# Mutations in a nanobody designed against a BrnT family toxin

Target, a BrnT family toxin from Pseudomonadota: MKITFDPHKNARNRQKQGIDLAEIEAVFYDPYAITIEDLDHDEERFVTIGQDHLGRVVIVAYHYRGNHELRVISARTAQRHERQHDEQEAHHARTR

Starting nanobody (the binder), numbered sequentially rather than by an antibody scheme: QVQLQESGGGSVQAGGSLKLSCAASGRTSSIFNMGWFRQAPGQDREFVATINKGGRTNYADSVKGRFTISRDNAKNTGYLQMNSLKPEDTAVYYCAALGRDYDSDPGLDLYWGQGTQVTVSS

Folding the sequences together gives this model.
Amino acid sequence: MKITFDPHKNARNRQKQGIDLAEIEAVFYDPYAITIEDLDHDEERFVTIGQDHLGRVVIVAYHYRGNHELRVISARTAQRHERQHDEQEAHHARTR
Amino acid sequence: QVQLQESGGGSVQAGGSLKLSCAASGRTSSIFNMGWFRQAPGQDREFVATINKGGRTNYADSVKGRFTISRDNAKNTGYLQMNSLKPEDTAVYYCAALGRDYDSDPGLDLYWGQGTQVTVSS
């Protein structure tokens, strides 16, 4: 799976959110990540919540391009109400 | 802020039915997607079903034909009708909702319920 993004959107994402879209790949390999389809767009979009390489819980919006490419649109840190359950699951993973 | 409250969980014999409800309260006018996820002990959380405000649905393959998601937009409530239940459907079921937040990027907020236990005995 190849992960791509628009460099201009990445520059804005870094400035607004403090997250570099080149550095959130770990979210897609987080075994406790949760993915929700966003059905409110013409193309199928997805939202994944998981931990990045820094241990931050992040929300990533993306879509697939064909069978082998994942195109990241934007990412931000999750707010408290968005991550209560994910933090509990992360604690369980640490204790296994 | 949006709060989600699940109800309708419980114990049932295999082949039985349950209907879960998810009542949303607070600033509910922005909710565009509602969904259900489940997690069995020792397993990853699993997608079950989603529905948008226009009624378009998606289901996990494991529940197609047995589960039906619906919503009542006037009551800000989502439902999961679970028929032909199997022991492998035993899990904590979580309601989730996506609301639009045009001031953020991505322009959304995600909300979770606290979960409701469903136990299916053989």

All structures and effects described here are model predictions, and none has been checked by experiment.

## N33Q

N33Q lengthened an amide side chain in the binder's CDR1. The starting design had no reliable pose, so the contacts of Asn33 were unknown. The mutation was predicted to be helpful, and this variant became the best design so far. Gln33 hydrogen-bonded to the backbone of target Glu37 and Leu39 and lay against Leu39. Its extra methylene probably let the amide reach both residues.

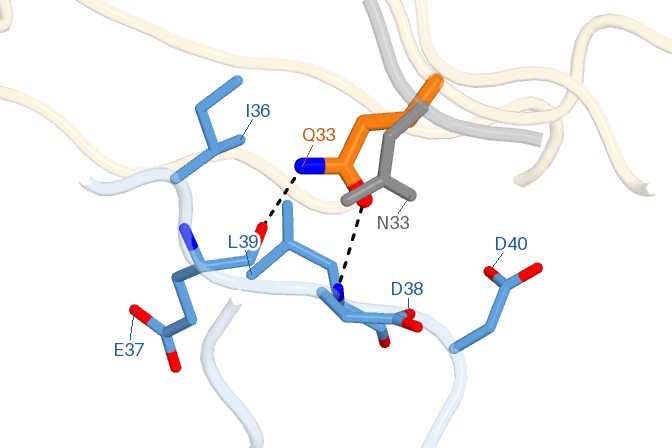
N33Q beside target Glu37 and Leu39, with the old side chain in gray, the new one in orange and target residues in blue. Each close-up shows one of several predicted models, with close polar atoms joined by dashes; the text goes by what most predictions agree on, which may be fewer bonds.

## D105L

Asp105 in CDR3, here changed to leucine, had hydrogen-bonded to target Ser74 and, through its backbone, to Arg76. Computed binding went down, and the mutation was dropped. The variant could not be placed reliably on the target. A purely aliphatic side chain may have suited this polar spot poorly.

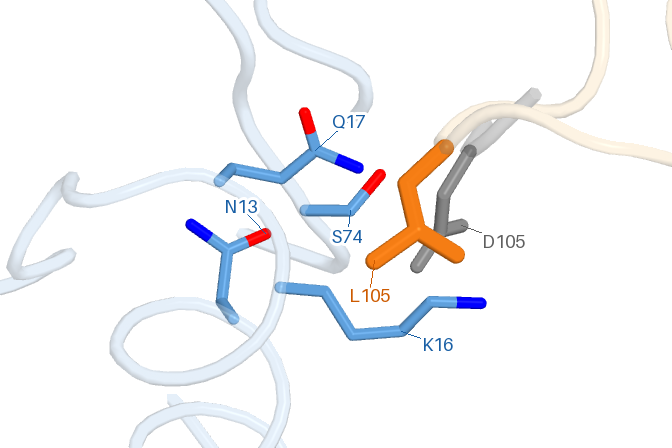
D105L near target Lys16, Gln17 and Ser74.

## D109K

D109K reversed the charge of CDR3 Asp109, which had formed a salt bridge with target Arg76 while lying near the like-charged Glu82. It was predicted to be strongly deleterious and was discarded. No dependable pose remained. Lysine presumably turned the attraction to Arg76 into a repulsion that outweighed any gain near Glu82.

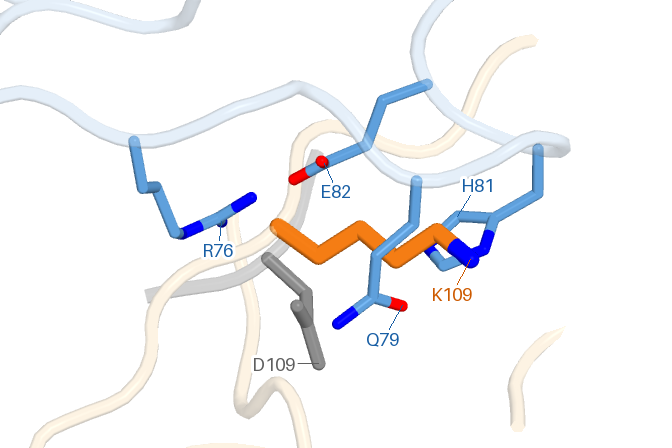
D109K, with the variant laid onto the earlier design's pose, near target Arg76, His81 and Glu82.

## Q33L and R56N

Gln33 and CDR2 Arg56 had both rested on target Leu39 and hydrogen-bonded to its backbone, and Gln33 had also bonded to the Glu37 backbone. With Q33L and R56N, the modelled interface deteriorated sharply, and neither was kept. The pose became uncertain. Leucine has no side-chain hydrogen-bonding group and asparagine is much shorter than arginine, so either could have loosened the hold on Leu39.

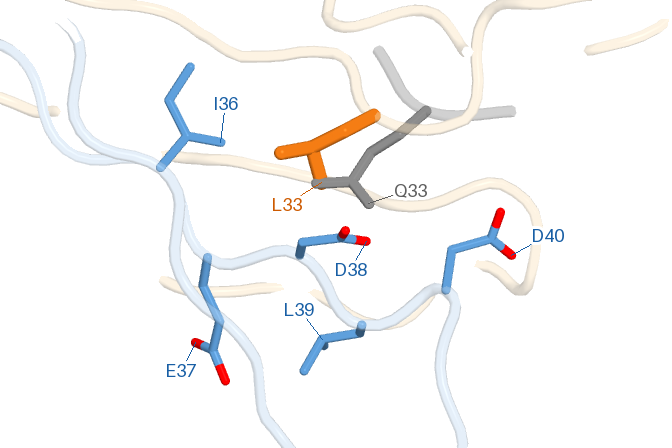
Q33L beside target Glu37, Asp38 and Leu39.

## S104W and L110K

In CDR3, Ser104 had only grazed target Arg76, whereas Leu110 had packed against Ile36, Ile49 and Glu82 and made a backbone hydrogen bond to Glu82. The pair S104W and L110K was predicted to be very harmful and was set aside. No convincing complex emerged. A charge between two isoleucines was a plausible cause, although the bulky tryptophan may have contributed.

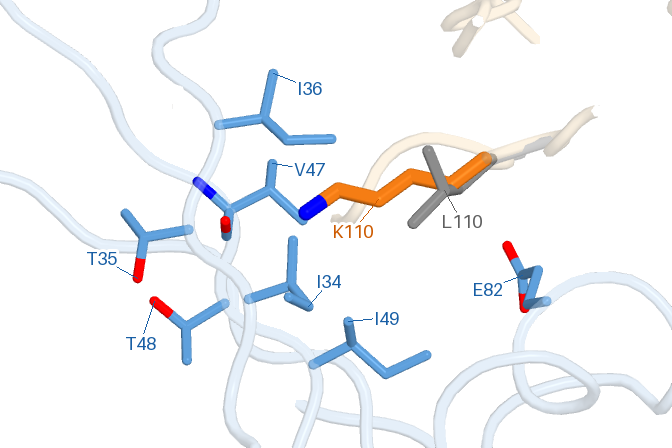
L110K, with the variant laid onto the earlier design's pose, near target Ile36, Ile49 and Glu82.

## D105Y and L108V

This variant altered Asp105, the partner of target Ser74, and CDR3 Leu108, which had leaned on target Val47 and bonded to Arg76 through its backbone. Together the mutations were predicted to be neutral, and the best design so far was unchanged. Val108 kept both contacts, while Tyr105 merely brushed Ser74. Binder Pro106 lost its packing on target Ala61, and Leu110 its packing on Ile36. The Ser74 hydrogen bond thus seemed dispensable in this combination, so its loss alone was unlikely to explain D105L.

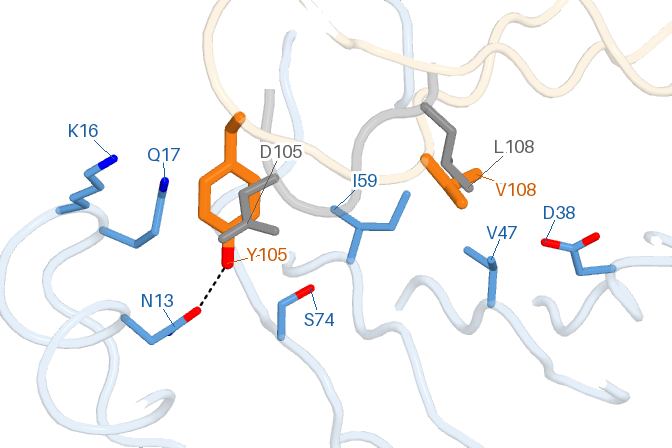
L108V and D105Y, with target Gln17, Val47, Ile59 and Ser74.

## T50P, N58Y, D105P and L110G

In CDR2, Thr50 had touched target Leu39 and Asn58 had hydrogen-bonded to Glu37. In CDR3, Asp105 had engaged target Ser74 and Arg76, and Leu110 had covered Ile36 and Ile49. Computed binding fell steeply when all four were mutated, and none was retained. The binder had no well-defined placement. Prolines can distort a backbone and glycine removes hydrophobic packing, but no single cause could be identified.

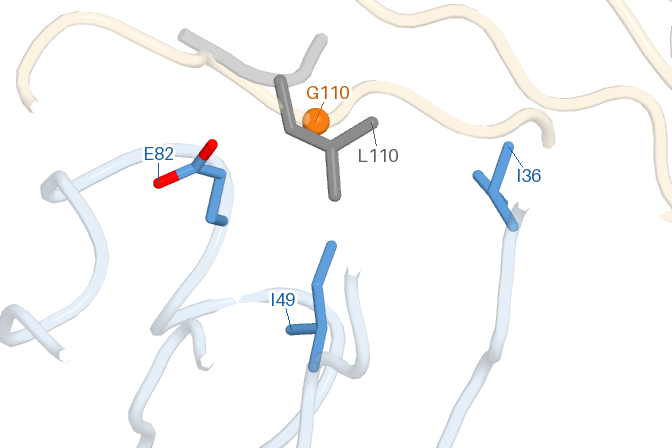
L110G beside target Ile36, Ile49 and Glu82.

## F32P and D109Y

Phe32 in CDR1 had lain against target Asp38 and Asp40, and Asp109 had paired with target Arg76. Replacing them with proline and tyrosine was predicted to be highly deleterious, so both mutations were dropped. The pose was no longer reliable. Proline may have reshaped CDR1, or the loss of the salt bridge may have unsettled CDR3.

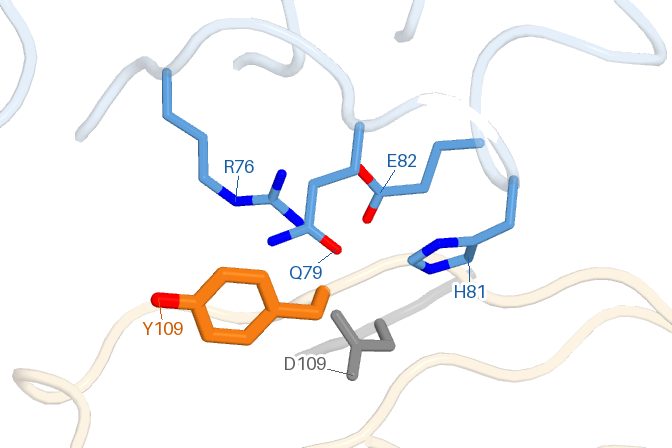
D109Y near target Arg76, Gln79, His81 and Glu82.

## F32I, S104T, D105I and Y111N

Binder Phe32 had contacted target Asp38 and Asp40, Ser104 and Asp105 had sat by Arg76 and Ser74, and CDR3 Tyr111 had packed against target His81. The modelled interface deteriorated greatly with these four mutations, and the variant was discarded. It had no trustworthy pose. Two aromatic contacts were at stake, and isoleucine at 105 resembled the unfavorable leucine, but these effects could not be separated.

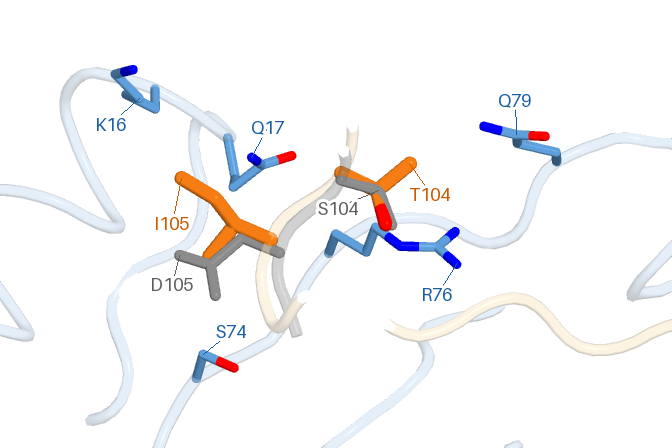
D105I and S104T near target Gln17, Ser74 and Arg76.

## T50V and L110G

T50V removed the hydroxyl from a binder residue resting on target Leu39, and L110G removed the side chain covering target Ile36 and Ile49. Computed binding dropped substantially, and neither mutation was carried forward. No reliable arrangement was found. Since valine closely matches threonine in shape, the gap left by glycine was the likelier cause, though it was not tested alone.

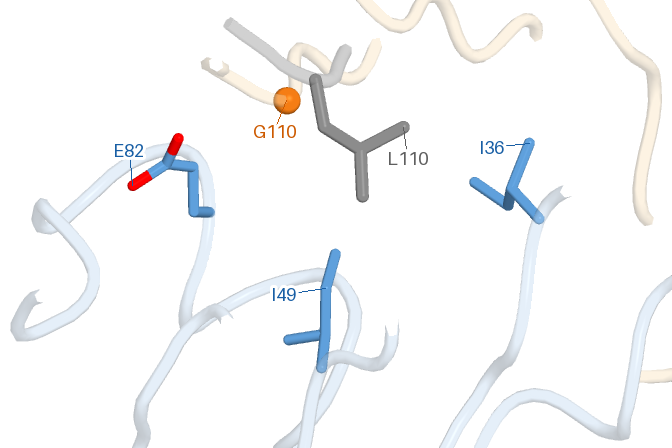
L110G with target Ile36, Ile49 and Glu82.

## L110Y

Here the only mutation put tyrosine in place of binder Leu110, which had nestled against target Ile36, Ile49 and Glu82. It was predicted to be severely harmful and was not kept. The complex again lacked a dependable pose. Together with the lysine and glycine variants, this suggested a snug hydrophobic site that suited leucine better than a larger ring with a polar tip.

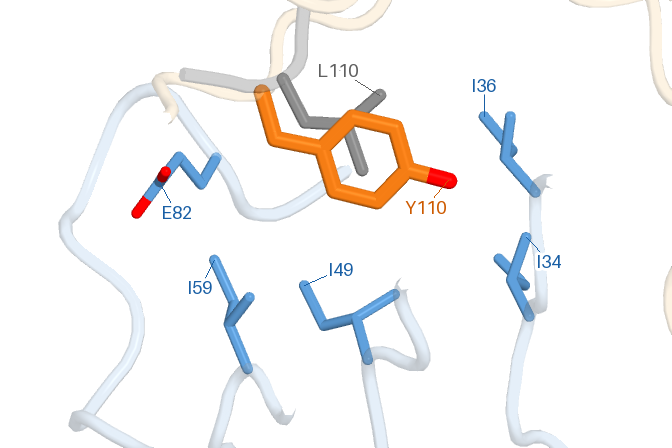
L110Y among target Ile34, Ile36, Ile49, Ile59 and Glu82.

## L108V and Y111W

Binder Leu108 had packed against target Val47, with a backbone hydrogen bond to Arg76, and Tyr111 had rested on target His81. With L108V and Y111W the modelled interface improved greatly, and this variant became the best design so far.

Both new residues kept their predecessors' contacts. Nearby, the backbone hydrogen bond of binder Asp105 moved from target Arg76 to Gln17, and Pro106 gained packing on Ser74 and Ala75. The broader indole may have covered His81 better, or the smaller valine may have let CDR3 settle. L108V had been neutral alongside D105Y, which hinted at a role for Trp111 without isolating it.

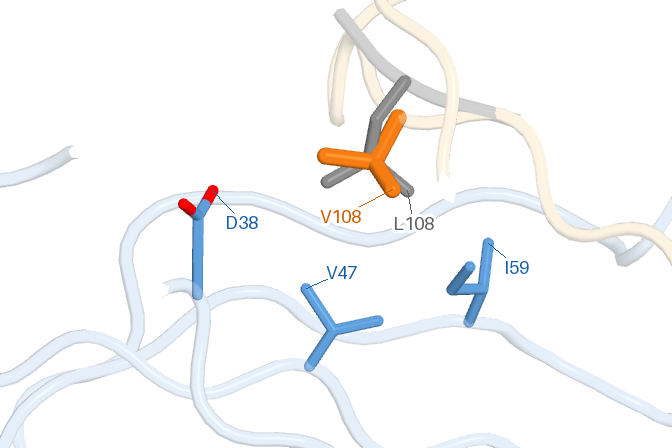
L108V near target Asp38, Val47 and Ile59.

## F32I and Q33N

In CDR1, Phe32 had touched target Asp38 and Asp40, while Gln33 had bridged the backbone of Glu37 and Leu39. F32I and Q33N together were predicted to be harmful and were not adopted. Ile32 touched only Asp40, and Asn33 kept the Glu37 bond but packed on Ile36 instead of Leu39. Binder Thr50 lost its packing on Leu39, Arg56 its hydrogen bond there, and Arg45 its contact with target Ile34. New contacts, from Arg56 to target Glu44 and from Pro106 to target Ile59, apparently did not compensate.

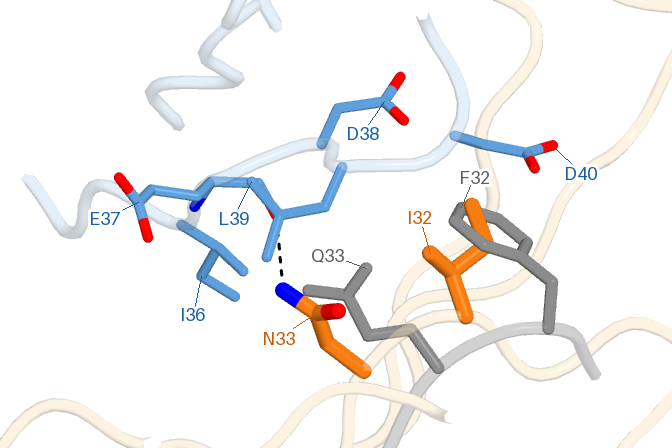
Q33N and F32I along target Ile36 to Asp40.

## R100F, S104D, P106I and L110V

In CDR3, Arg100 had formed salt bridges with target Asp38 and Asp40, and Ser104 had skimmed Arg76 and Gln79. Pro106 had packed against target Val60, Ala61 and Ser74 to Arg76, and Leu110 against Ile36, Ile49 and Glu82. Computed binding went far down with these four mutations, and all were dropped. No credible pose was obtained. Losing the positive charge, the rigid proline or part of the hydrophobic side chain at 110 could each have been responsible.

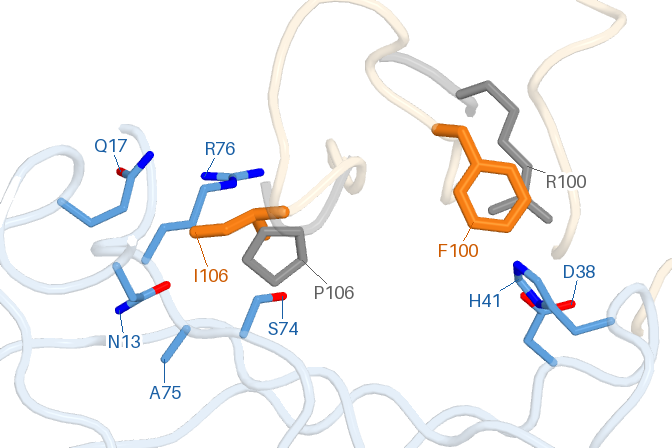
P106I and R100F, with target Asp38, Ser74, Ala75 and Arg76.

## Q33N and D109S

Binder Gln33 had held the backbone of target Glu37 and Leu39. Asp109, in the best design so far, hydrogen-bonded to target His81 and remained close to Glu82. The modelled interface deteriorated with Q33N and D109S, and the variant was set aside. Ser109 preserved the His81 bond without the like-charge pairing, and Pro106 gained contact with target Ile59. Asn33, however, only packed on Ile36, and Thr50 and Arg56 lost their links to Leu39, which probably accounted for the decline.

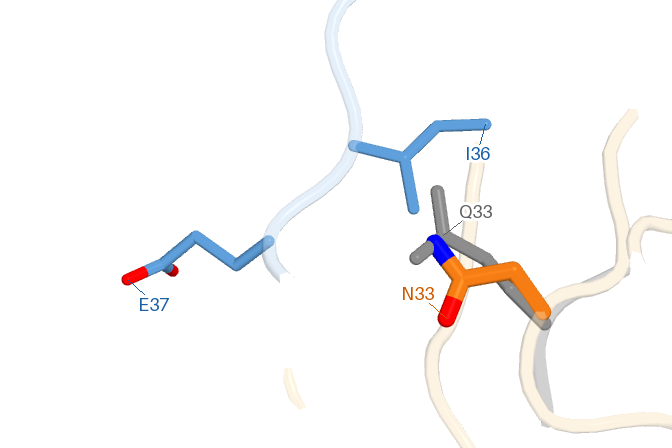
Q33N near target Ile36 and Glu37, with the old binder laid onto the new pose.

## Q33N and G99A

This variant shortened Gln33, the partner of target Glu37 and Leu39, and added a methyl group to CDR3 Gly99, which had no persistent target contact. The pair was predicted to be deleterious and was not kept. Ala99 likewise made no lasting contact. Asn33 bonded only to the Glu37 backbone, and the links from Thr50 and Arg56 to Leu39 again disappeared, pointing toward position 33 as the cause.

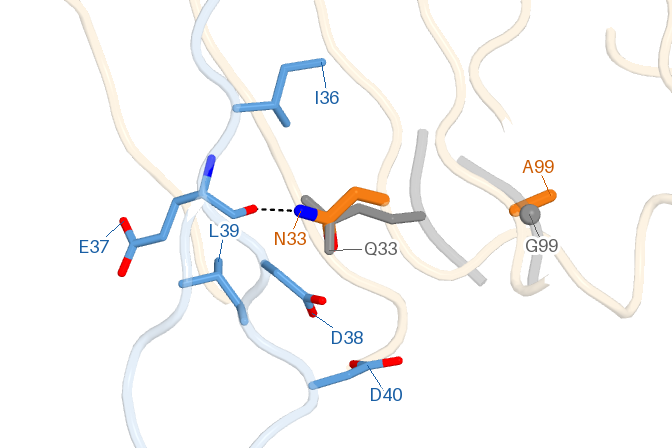
Q33N and G99A, with target Glu37, Asp38 and Leu39.

## Q33N

Q33N alone restored the starting residue in place of the glutamine that had spanned target Glu37 and Leu39. Computed binding went down, and Gln33 stayed. Asn33 reached the Glu37 backbone but not Leu39, and Thr50 and Arg56 lost their links to Leu39 too, although Pro106 gained target Ile59. In this background, the longer amide appeared to support a whole cluster of contacts around Leu39.

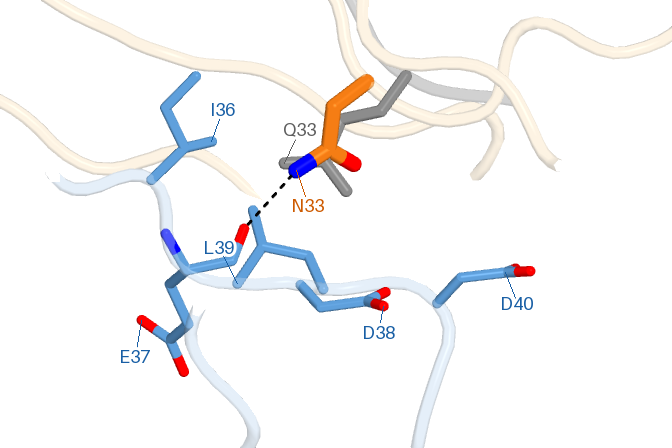
Q33N beside target Ile36, Glu37 and Leu39.

## Q33N, L98F, G99A and D109S

Binder Gln33 had bonded to target Glu37 and Leu39, and CDR3 Leu98 had packed against target Ile36. Gly99 had made no lasting contact, and Asp109 had bonded to target His81 near Glu82. The four mutations were predicted to be beneficial together, and all were carried forward.

Phe98 covered both Ile34 and Ile36 of the target. Asn33 and Ser109 made only glancing contacts, and Ala99 no steady ones. Binder Phe32 shifted from target Asp40 to Ile36, Arg56 formed a salt bridge with Glu37, and Arg100 gained packing on Asp40. Phe37 lost Ile36, and Thr50 lost Leu39. The other three mutations had appeared in unfavorable variants, so broader hydrophobic coverage by Phe98 was the likeliest explanation, but L98F was never tested alone.

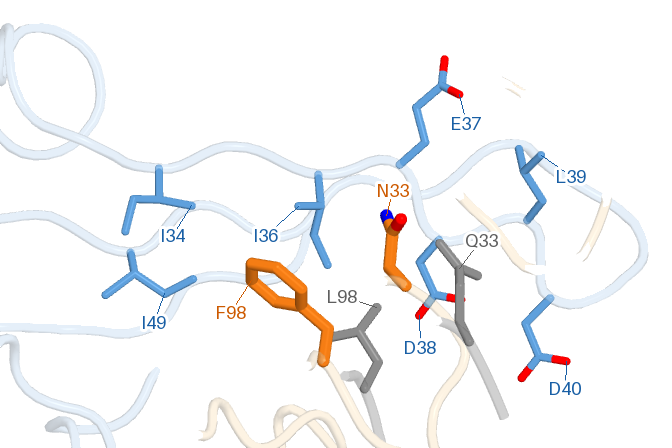
Q33N and L98F near target Ile34, Ile36, Glu37 and Ile49.

## The resulting design and what the target favors

This last variant was the best overall, with a confidently modelled interface and far better computed binding than the start. It carried L98F, G99A, L108V, D109S and Y111W, and position 33 had returned to asparagine.

Final sequence: QVQLQESGGGSVQAGGSLKLSCAASGRTSSIFNMGWFRQAPGQDREFVATINKGGRTNYADSVKGRFTISRDNAKNTGYLQMNSLKPEDTAVYYCAAFARDYDSDPGVSLWWGQGTQVTVSS

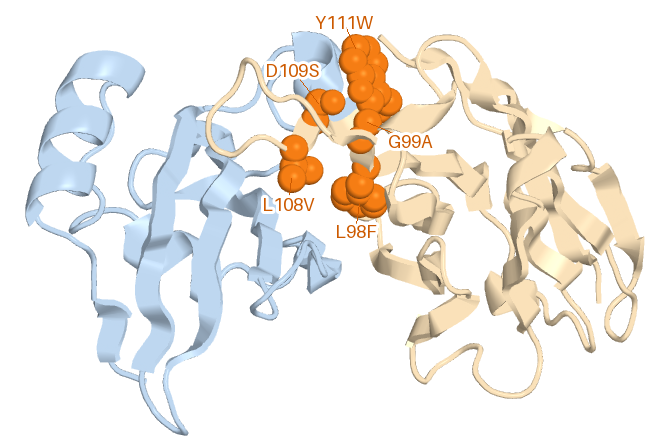
The whole final complex, with the target in pale blue, the binder in pale orange and side chains that differ from the start as orange spheres.

The predictions favor hydrophobic coverage of the target's strands, mainly by CDR3: phenylalanine at 98 over Ile34 and Ile36, proline at 106 against Ile59 to Ala61 and Ser74 to Arg76, valine or leucine at 108 on Val47, and leucine at 110 on Ile49. They also favor tryptophan at 111 against target His81, though its benefit was seen only together with Val108. Binder Phe32 and framework Phe37 and Trp112 extended the packing around target Ile34 and Ile36.

Around this core, the models favor arginines at binder positions 56 and 100 facing target Glu37, Asp38 and Asp40, and aspartate at 105 beside Ser74. Backbone hydrogen bonds tied Pro106 and Val108 to target Arg76, and Leu110 to Glu82. Position 33 depended on context: glutamine was preferred until the combination containing Phe98 accommodated asparagine.

The predictions argue against leucine at 105, lysine at 109 and tyrosine at 110, each of which was harmful alone. Every other replacement of Leu110 also came in a strongly unfavorable variant, as did every newly introduced proline, although always alongside other mutations.